# Nanobody changes against a polymerase nucleotidyl transferase domain

The target is a polymerase nucleotidyl transferase domain-containing protein from Pseudomonadota.

Target sequence: MHLSIAQARDALAALCRRHHIERLEVFGSAARGDDFKPQSDADLLVSFEPGYRVGLDEWDAARRDFEALLGRRVDLVQAGAVRNPFVLRQIERERELLYAA

Starting nanobody, numbered sequentially along the chain: QVQLVESGGGLVQAGGSLRLSCAASGFDFSSNMMRWYRQAPGKEREWVAAIRGDDGSTYYADSVKGRFTISRDNAKNTVYLQMNSLKPEDTAVYYCNVALRGYDGNLYNYWGQGTQVTVSA

This is the structural model for those sequences.
């Protein structure tokens, strides 16, 4: 896990609580830590609290907060929404836990 | 033009305190999260603290939690970092930062020139 993500773990947890997120994970280059550049997007995997309805506004608000905290674009992916088996297998290899409620 | 100007750095003994200021202009300060970073010689720049524009909620890196306090004055377009119980490992150039969304949807980071903080044993 790249230091820029790891050092913000408590802040990311606070944003998760603010946005009704029960689980947050990192994958991709930010999880691998060796080709994560200042311009790289952060790939985040989210699970929302059971019963919390997530519309476009709620999704966008969460993404914007993660982007403002991390100072980079965030590719926000809902857990269980990935259908491509090659992408899913890569996520499973790389995923690292940031927050669990 | 976005401008961020840090001040307040200096030489202080371990256990001492300093207060940094960052004067901001050229963007909607009160609507944007402001951040402090630091960079020690030979190390990567690291995030230190952040403060929201809307409700003033604050966030800290583990290494400074309980010792540093970020605050803002929206009337003066200024963000502050109160640094207490300073340690030699806090020695770094401290940078003020904001990430703004451009018309193309991308985030662009803006940085000040930095202010040196040196903590002697």
């Amino acid at each position: 896990m790249h230091l820029s993500i790891a050092q913000a773990r408590d802040a990311l947890a606070a944003l998760c609580r603010r946005h009704h997120i029960e689980r947050l994970e990192v994958f991709g280059s930010a999880a691998r830590g060796d080709d994560f550049k200042p311009q790289s997007d952060a790939d985040l995997l989210v699970s929302f609290e059971p019963g919390y309805r997530v519309g476009l506004d709620e999704w966008d608000a969460a993404r914007r907060d993660f982007e403002a905290l991390l100072g980079r674009r965030v590719d926000l992916v809902q857990a269980g929404a990935v259908r491509n088996p090659f992408v899913l297998r890569q996520i499973e290899r790389e995923r690292e836990l940031l927050y669990a409620a | 033009q976005v401008q961020l100007v840090e001040s307040g750095g200096g030489l202080v003994q371990a256990g001492g305190s300093l207060r940094l200021s960052c004067a901001a202009s050229g963007f909607d300060f009160s609507s944007n999260m402001m951040r402090w970073y630091r960079q020690a010689p030979g190390k990567e720049r690291e995030w230190v603290a952040a403060i929201r524009g809307d409700d003033g909620s604050t966030y800290y890196a583990d290494s400074v939690k309980g010792r540093f306090t970020i605050s803002r004055d929206n009337a003066k377009n200024t963000v502050y970092l109160q640094m207490n119980s300073l340690k030699p490992e806090d020695t770094a150039v401290y940078y003020c930062n904001v990430a703004l969304r451009g018309y193309d949807g991308n985030l662009y980071n803006y940085w000040g020139q930095g202010t040196q903080v040196t903590v002697s044993a």

All structures and binding outcomes here are computer predictions, not measurements.

## Phenylalanine in place of Met33

The nanobody's Met33, in CDR1, rests against the target's Ala68 and Leu69. What does an aromatic ring do here?

Result: Computed binding is essentially unchanged, so the starting design remains the running best. Phe33 lies against target Asp65 and Ala68, while the nanobody's Arg35 trades its hydrogen bond to the Leu70 backbone for one to Ala68. The gains and losses seem to cancel.

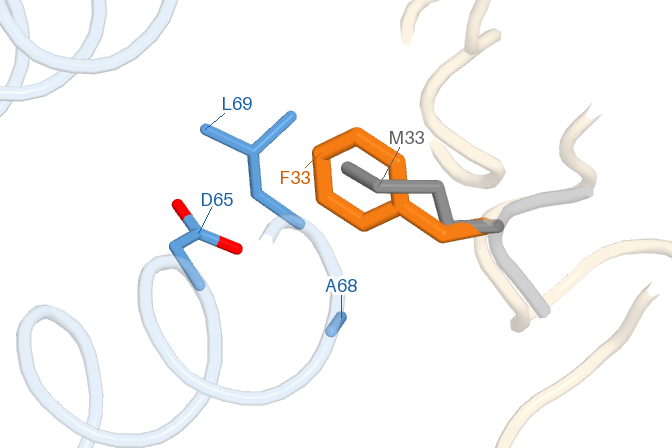
Phenylalanine (new, orange) in place of Met33 (old, gray), with target Asp65, Ala68 and Leu69 (blue). The close-ups each come from a single predicted structure, whose polar contacts are dashed; the description keeps to bonds found in a majority of the models.

## Arginine in place of Leu107

In CDR3, Leu107 packs against the target's Glu67, Gly71 and Arg72. How does a long, positive side chain compare?

Result: The mutant underperforms badly in silico and is dropped. It has no reliable pose, but a positive charge beside target Arg72 may be unwelcome.

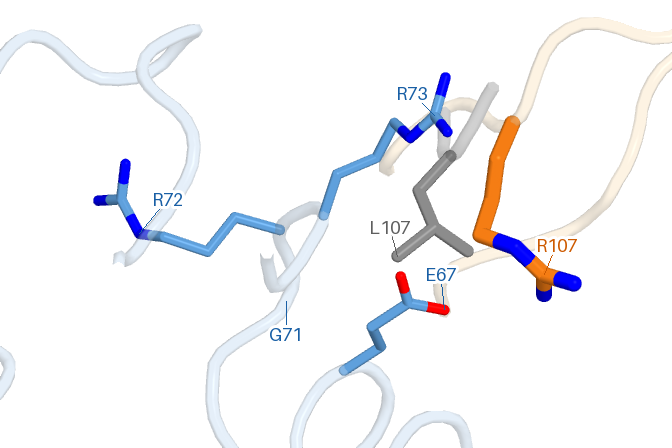
Arginine in place of Leu107, overlaid on the earlier pose with target Glu67, Gly71, Arg72 and Arg73.

## Aspartate in place of Asn109

Asn109, in CDR3, hydrogen-bonds to the backbone of target Gly71. What happens when its amide becomes a carboxylate?

Result: Computed binding goes down sharply, and Asn109 stays. The mutant's placement is uncertain. Aspartate cannot donate a hydrogen bond as asparagine can, which may account for the drop.

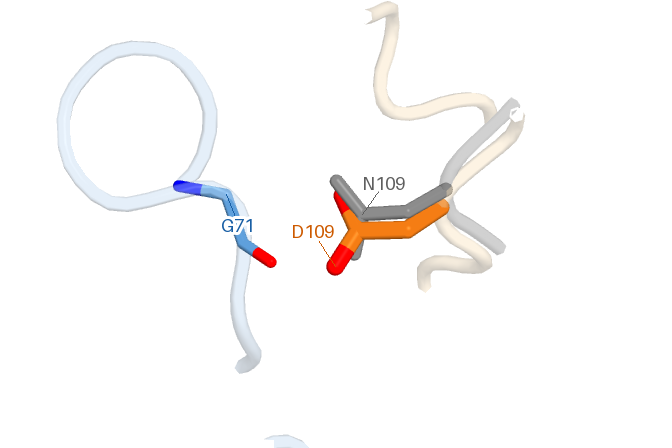
Aspartate in place of Asn109, with target Gly71.

## Arginine in place of Tyr59

Tyr59, in CDR2, covers Ala11 and Ala14 on a target helix. How does arginine fare there?

Result: The change is predicted to weaken binding greatly and is discarded. No dependable pose emerges. Small, nonpolar alanines probably suit a flat ring better than a flexible, charged chain.

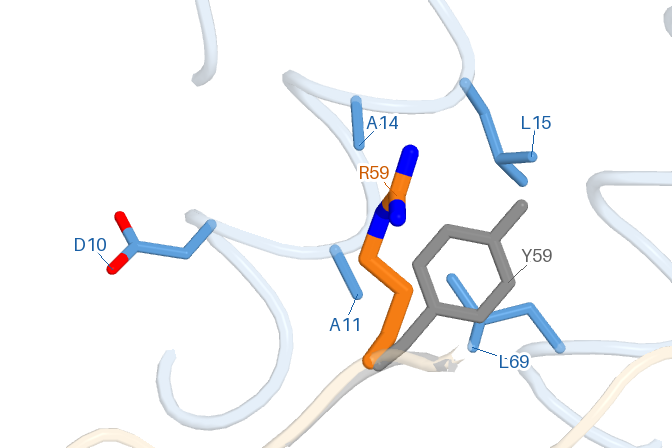
Arginine in place of Tyr59, overlaid on the earlier pose near target Ala11, Ala14 and Leu15.

## Lysine in place of Arg35

The nanobody's Arg35, in CDR1, hydrogen-bonds to the backbone of target Leu69 and Leu70. Can another positive residue do the same job?

Result: Lysine is expected to hurt, so Arg35 stays. The mutant's contacts are uncertain, but arginine's broad guanidinium group can span neighboring backbone carbonyls in a way that lysine's amine probably cannot.

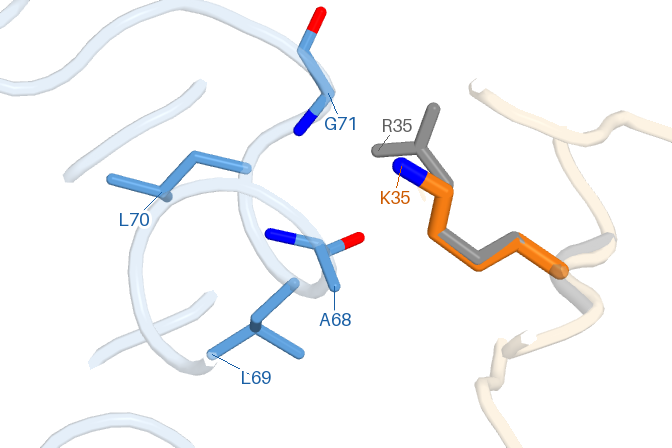
Lysine in place of Arg35, overlaid on the earlier pose with target Ala68, Leu69, Leu70 and Gly71.

## Asparagine in place of Gly105

Gly105, in CDR3, makes no consistent contact with the target. What does adding a side chain do?

Result: Computed binding falls steeply, and the glycine is kept. The mutant has no trustworthy pose, and contacts do not explain the loss. The loop may need glycine's backbone freedom.

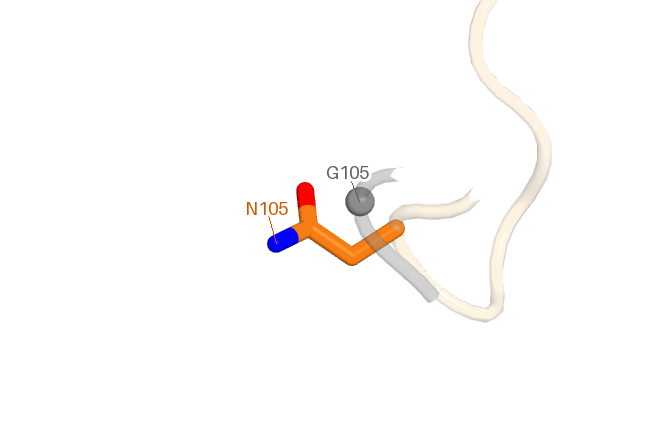
Asparagine in place of Gly105, overlaid on the earlier pose, with no target residue near enough to draw.

## Leucine in place of Asp55

Asp55, in CDR2, forms a salt bridge with target Arg18. How does a nonpolar residue of similar size perform?

Result: This mutant underperforms by a wide margin in silico and is set aside. Its pose is unresolved. Leucine cannot pair with Arg18, and the lost negative charge may also have offset repulsion between Arg18 and the nanobody's Arg52.

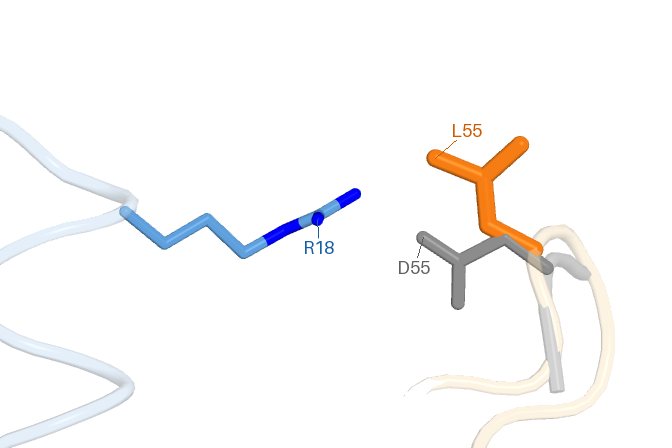
Leucine in place of Asp55, with target Arg18.

## Glutamine in place of Asn106

Asn106, in CDR3, hydrogen-bonds to target Arg73. What follows when the amide sits one carbon farther out?

Result: The change is predicted to strengthen binding, and this mutant becomes the running best. Gln106 only grazes Arg73, while the nanobody's Arg35 gains a hydrogen bond to the target's Ala68 backbone. The benefit may be indirect, through a small shift in how the nanobody sits, though the contacts do not settle this.

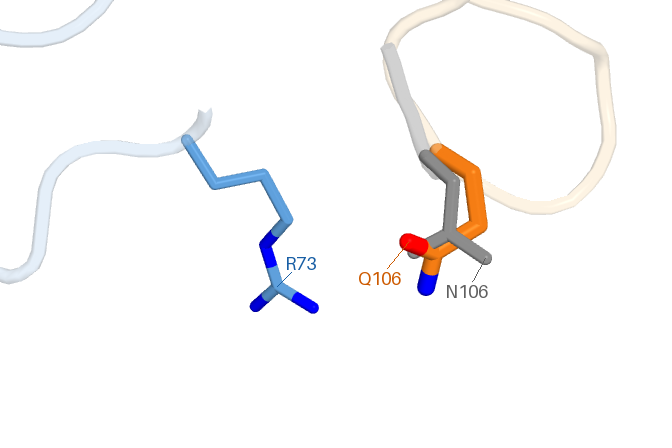
Glutamine in place of Asn106, with target Arg73.

## Lysine in place of Asn109

With Gln106 carried forward, the nanobody's Asn109 still bonds to the backbone of target Gly71. How does a longer, positive hydrogen-bond donor compare?

Result: Lysine is expected to hurt considerably and is not kept. The model cannot place this mutant reliably. Since aspartate also fares poorly, the site appears to favor a short, neutral amide.

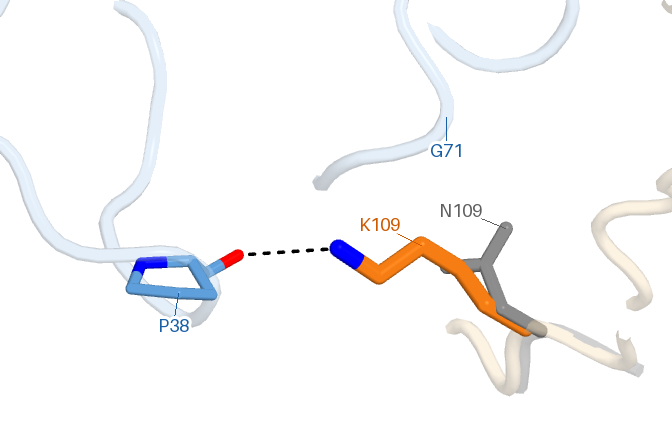
Lysine in place of Asn109, with target Pro38 and Gly71.

## Glutamine in place of Leu107

The nanobody's Leu107 lies against target Glu67, Gly71 and Arg72. What does a polar but uncharged side chain do here?

Result: Computed binding goes down a long way, so Leu107 stays. Gln107 hydrogen-bonds to Glu67 and packs against Glu67 and Arg72, but loses Gly71. The new bond apparently does not make up for replacing a nonpolar side chain.

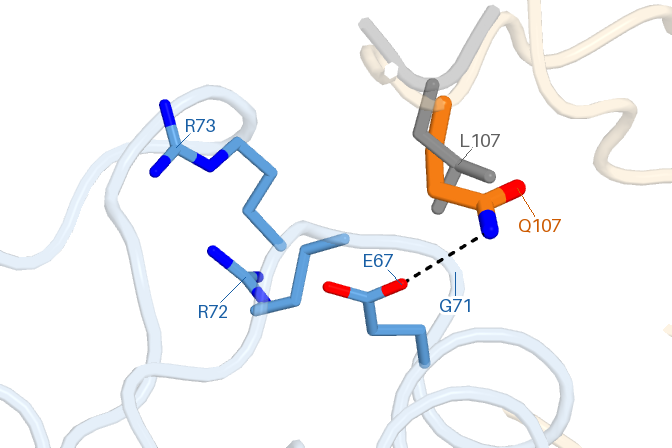
Glutamine in place of Leu107, with target Glu67, Gly71, Arg72 and Arg73.

## Glutamate in place of Arg101

Arg101, in CDR3, forms a salt bridge with target Glu67 but also sits near the target's positive Arg63 and Arg64. What does reversing its charge do?

Result: The reversal is predicted to weaken binding severely and is dropped. No clear pose is found. Losing the bridge and facing Glu67 with a like charge probably outweighs any attraction to the arginines.

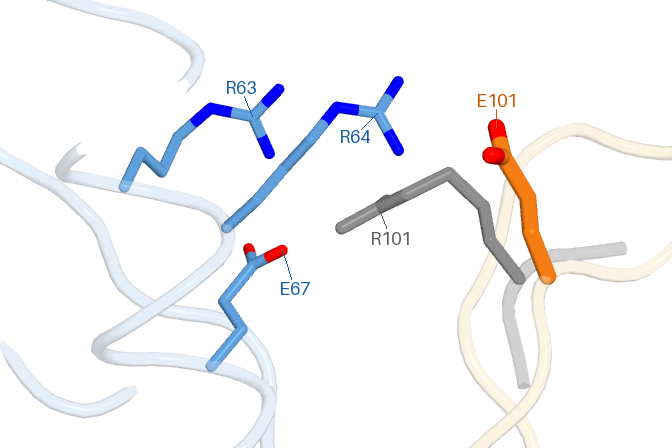
Glutamate in place of Arg101, overlaid on the earlier pose with target Arg63, Arg64 and Glu67.

## Serine in place of Arg52

Arg52, in CDR2, forms a salt bridge with target Asp65 and packs against target Arg18 despite their like charges. How does a small, neutral residue fare?

Result: The mutant falls far below the running best in silico, and Arg52 stays. Ser52 hardly reaches Arg18, the Asp65 bridge is gone, and the nanobody's Leu107 loses contact with target Gly71. Arginine's bridge and packing seem worth more than the repulsion costs.

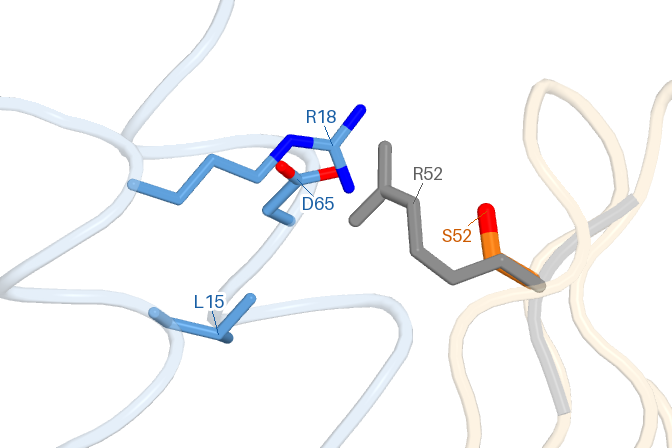
Serine in place of Arg52, with target Leu15, Arg18 and Asp65.

## Glutamate in place of Leu107

The nanobody's Leu107 touches target Glu67, Gly71 and Arg72, with Arg73 nearby. How does a negative charge suit these neighbors?

Result: Glutamate is expected to hurt substantially and is discarded. Its pose is uncertain. Repulsion from Glu67 may contribute, but the losses with arginine and glutamine suggest a broader preference for a nonpolar side chain.

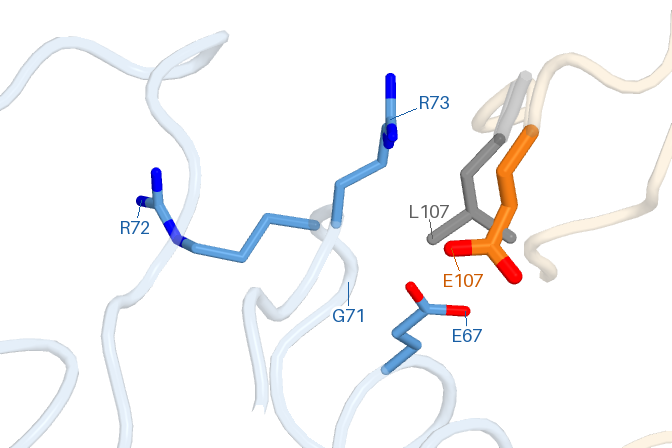
Glutamate in place of Leu107, overlaid on the earlier pose with target Glu67, Gly71, Arg72 and Arg73.

## Isoleucine in place of Leu107

The nanobody's Leu107 packs against target Glu67, Gly71 and Arg72. What happens when its branch moves closer to the backbone?

Result: The mutant outperforms the running best in silico and takes over, carrying Gln106 with it. Ile107 keeps Glu67 and Arg72 and exchanges Gly71 for Arg73. The nanobody's Ala99 now meets Gly71, and its Arg35 packs against target Leu69. Isoleucine stays nonpolar, and its shape probably fits the carbon stems of these charged residues more snugly.

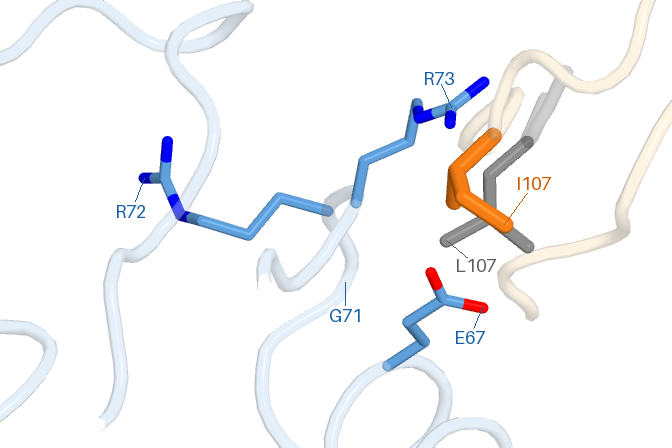
Isoleucine in place of Leu107, with target Glu67, Gly71, Arg72 and Arg73.

## Glutamine in place of Arg101

In the running best, the nanobody's Arg101 bridges to target Glu67 and lies near target Arg63 and Arg73. What does removing its charge do?

Result: Computed binding drops heavily, so Arg101 stays. The mutant lacks a convincing pose. Glutamine, like glutamate, gives up the Glu67 salt bridge, which points to that pairing as the important feature.

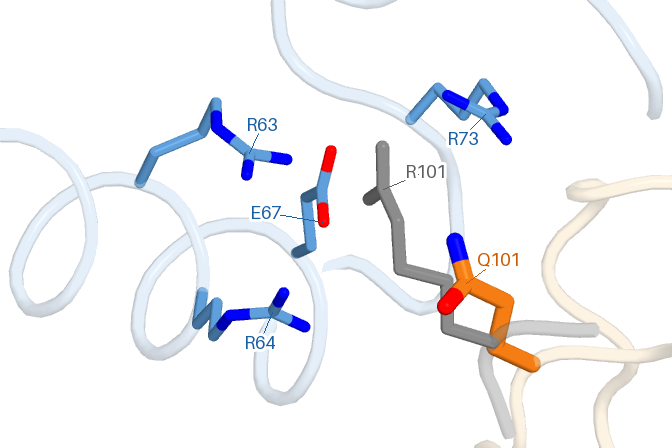
Glutamine in place of Arg101, with target Arg63, Arg64, Glu67 and Arg73.

## Proline in place of Arg52

The nanobody's Arg52 still pairs with target Asp65 and leans on target Arg18. How does a compact, rigid residue compare?

Result: Proline is predicted to weaken binding greatly and is not kept. Pro52 scarcely contacts Arg18 and makes no bridge to Asp65. The nanobody's Asp55 also loses its bridge to Arg18, and its Trp47 leaves target Gln7. As with serine, losing arginine's reach and charge is the likely cause, and proline may distort the loop as well.

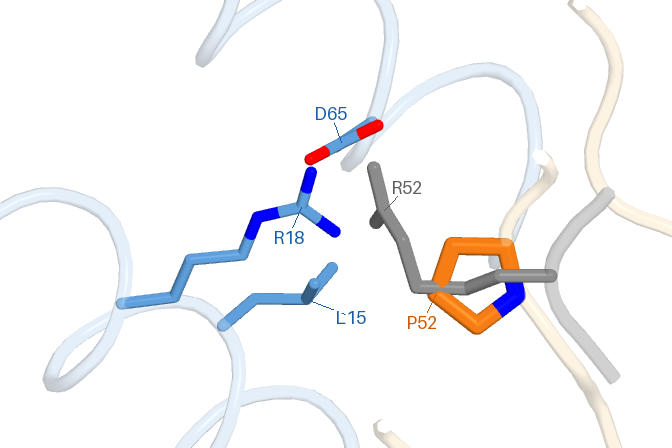
Proline in place of Arg52, with target Leu15, Arg18 and Asp65.

## The final design

The overall best has glutamine in place of Asn106 and isoleucine in place of Leu107. It far outperforms the starting design in silico, and its predicted interface is moderately confident.

Final sequence: QVQLVESGGGLVQAGGSLRLSCAASGFDFSSNMMRWYRQAPGKEREWVAAIRGDDGSTYYADSVKGRFTISRDNAKNTVYLQMNSLKPEDTAVYYCNVALRGYDGQIYNYWGQGTQVTVSA

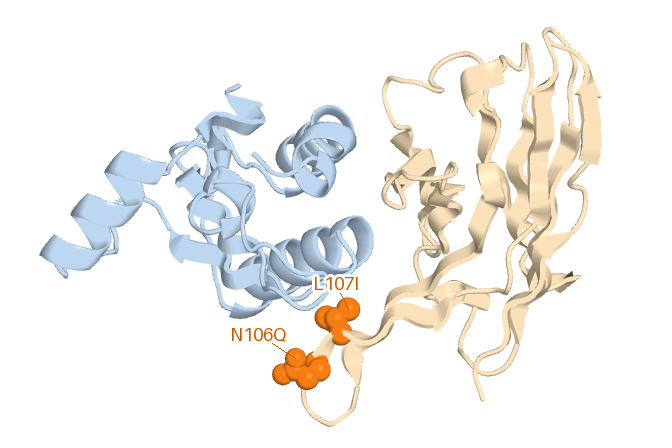
The whole final complex, target in pale blue and nanobody in pale orange, with the changed side chains as orange spheres.

## What this target wants from a binder

The predictions favor specific charge pairs on the target's helices: nanobody Arg52 with Asp65, Arg101 with Glu67, and Asp55 with Arg18. Asp54 also bridges to Arg18, and Lys65 to target Asp10, though neither is varied here.

Along the target's stretch from Glu67 to Arg73, they favor a branched, nonpolar residue at nanobody position 107, preferably isoleucine, and glutamine over asparagine at 106. Target backbone atoms are best met by the nanobody's Arg35 and Asn109. The nanobody's Tyr59 and the unvaried Trp47 supply aromatic cover around target Ala11, while position 33 accepts methionine or phenylalanine.

The predictions argue against polar or charged residues at nanobody position 107, a charge at 109, lysine at 35, arginine at 59 and asparagine in place of Gly105. They also discourage giving up a salt bridge just to relieve a nearby like charge.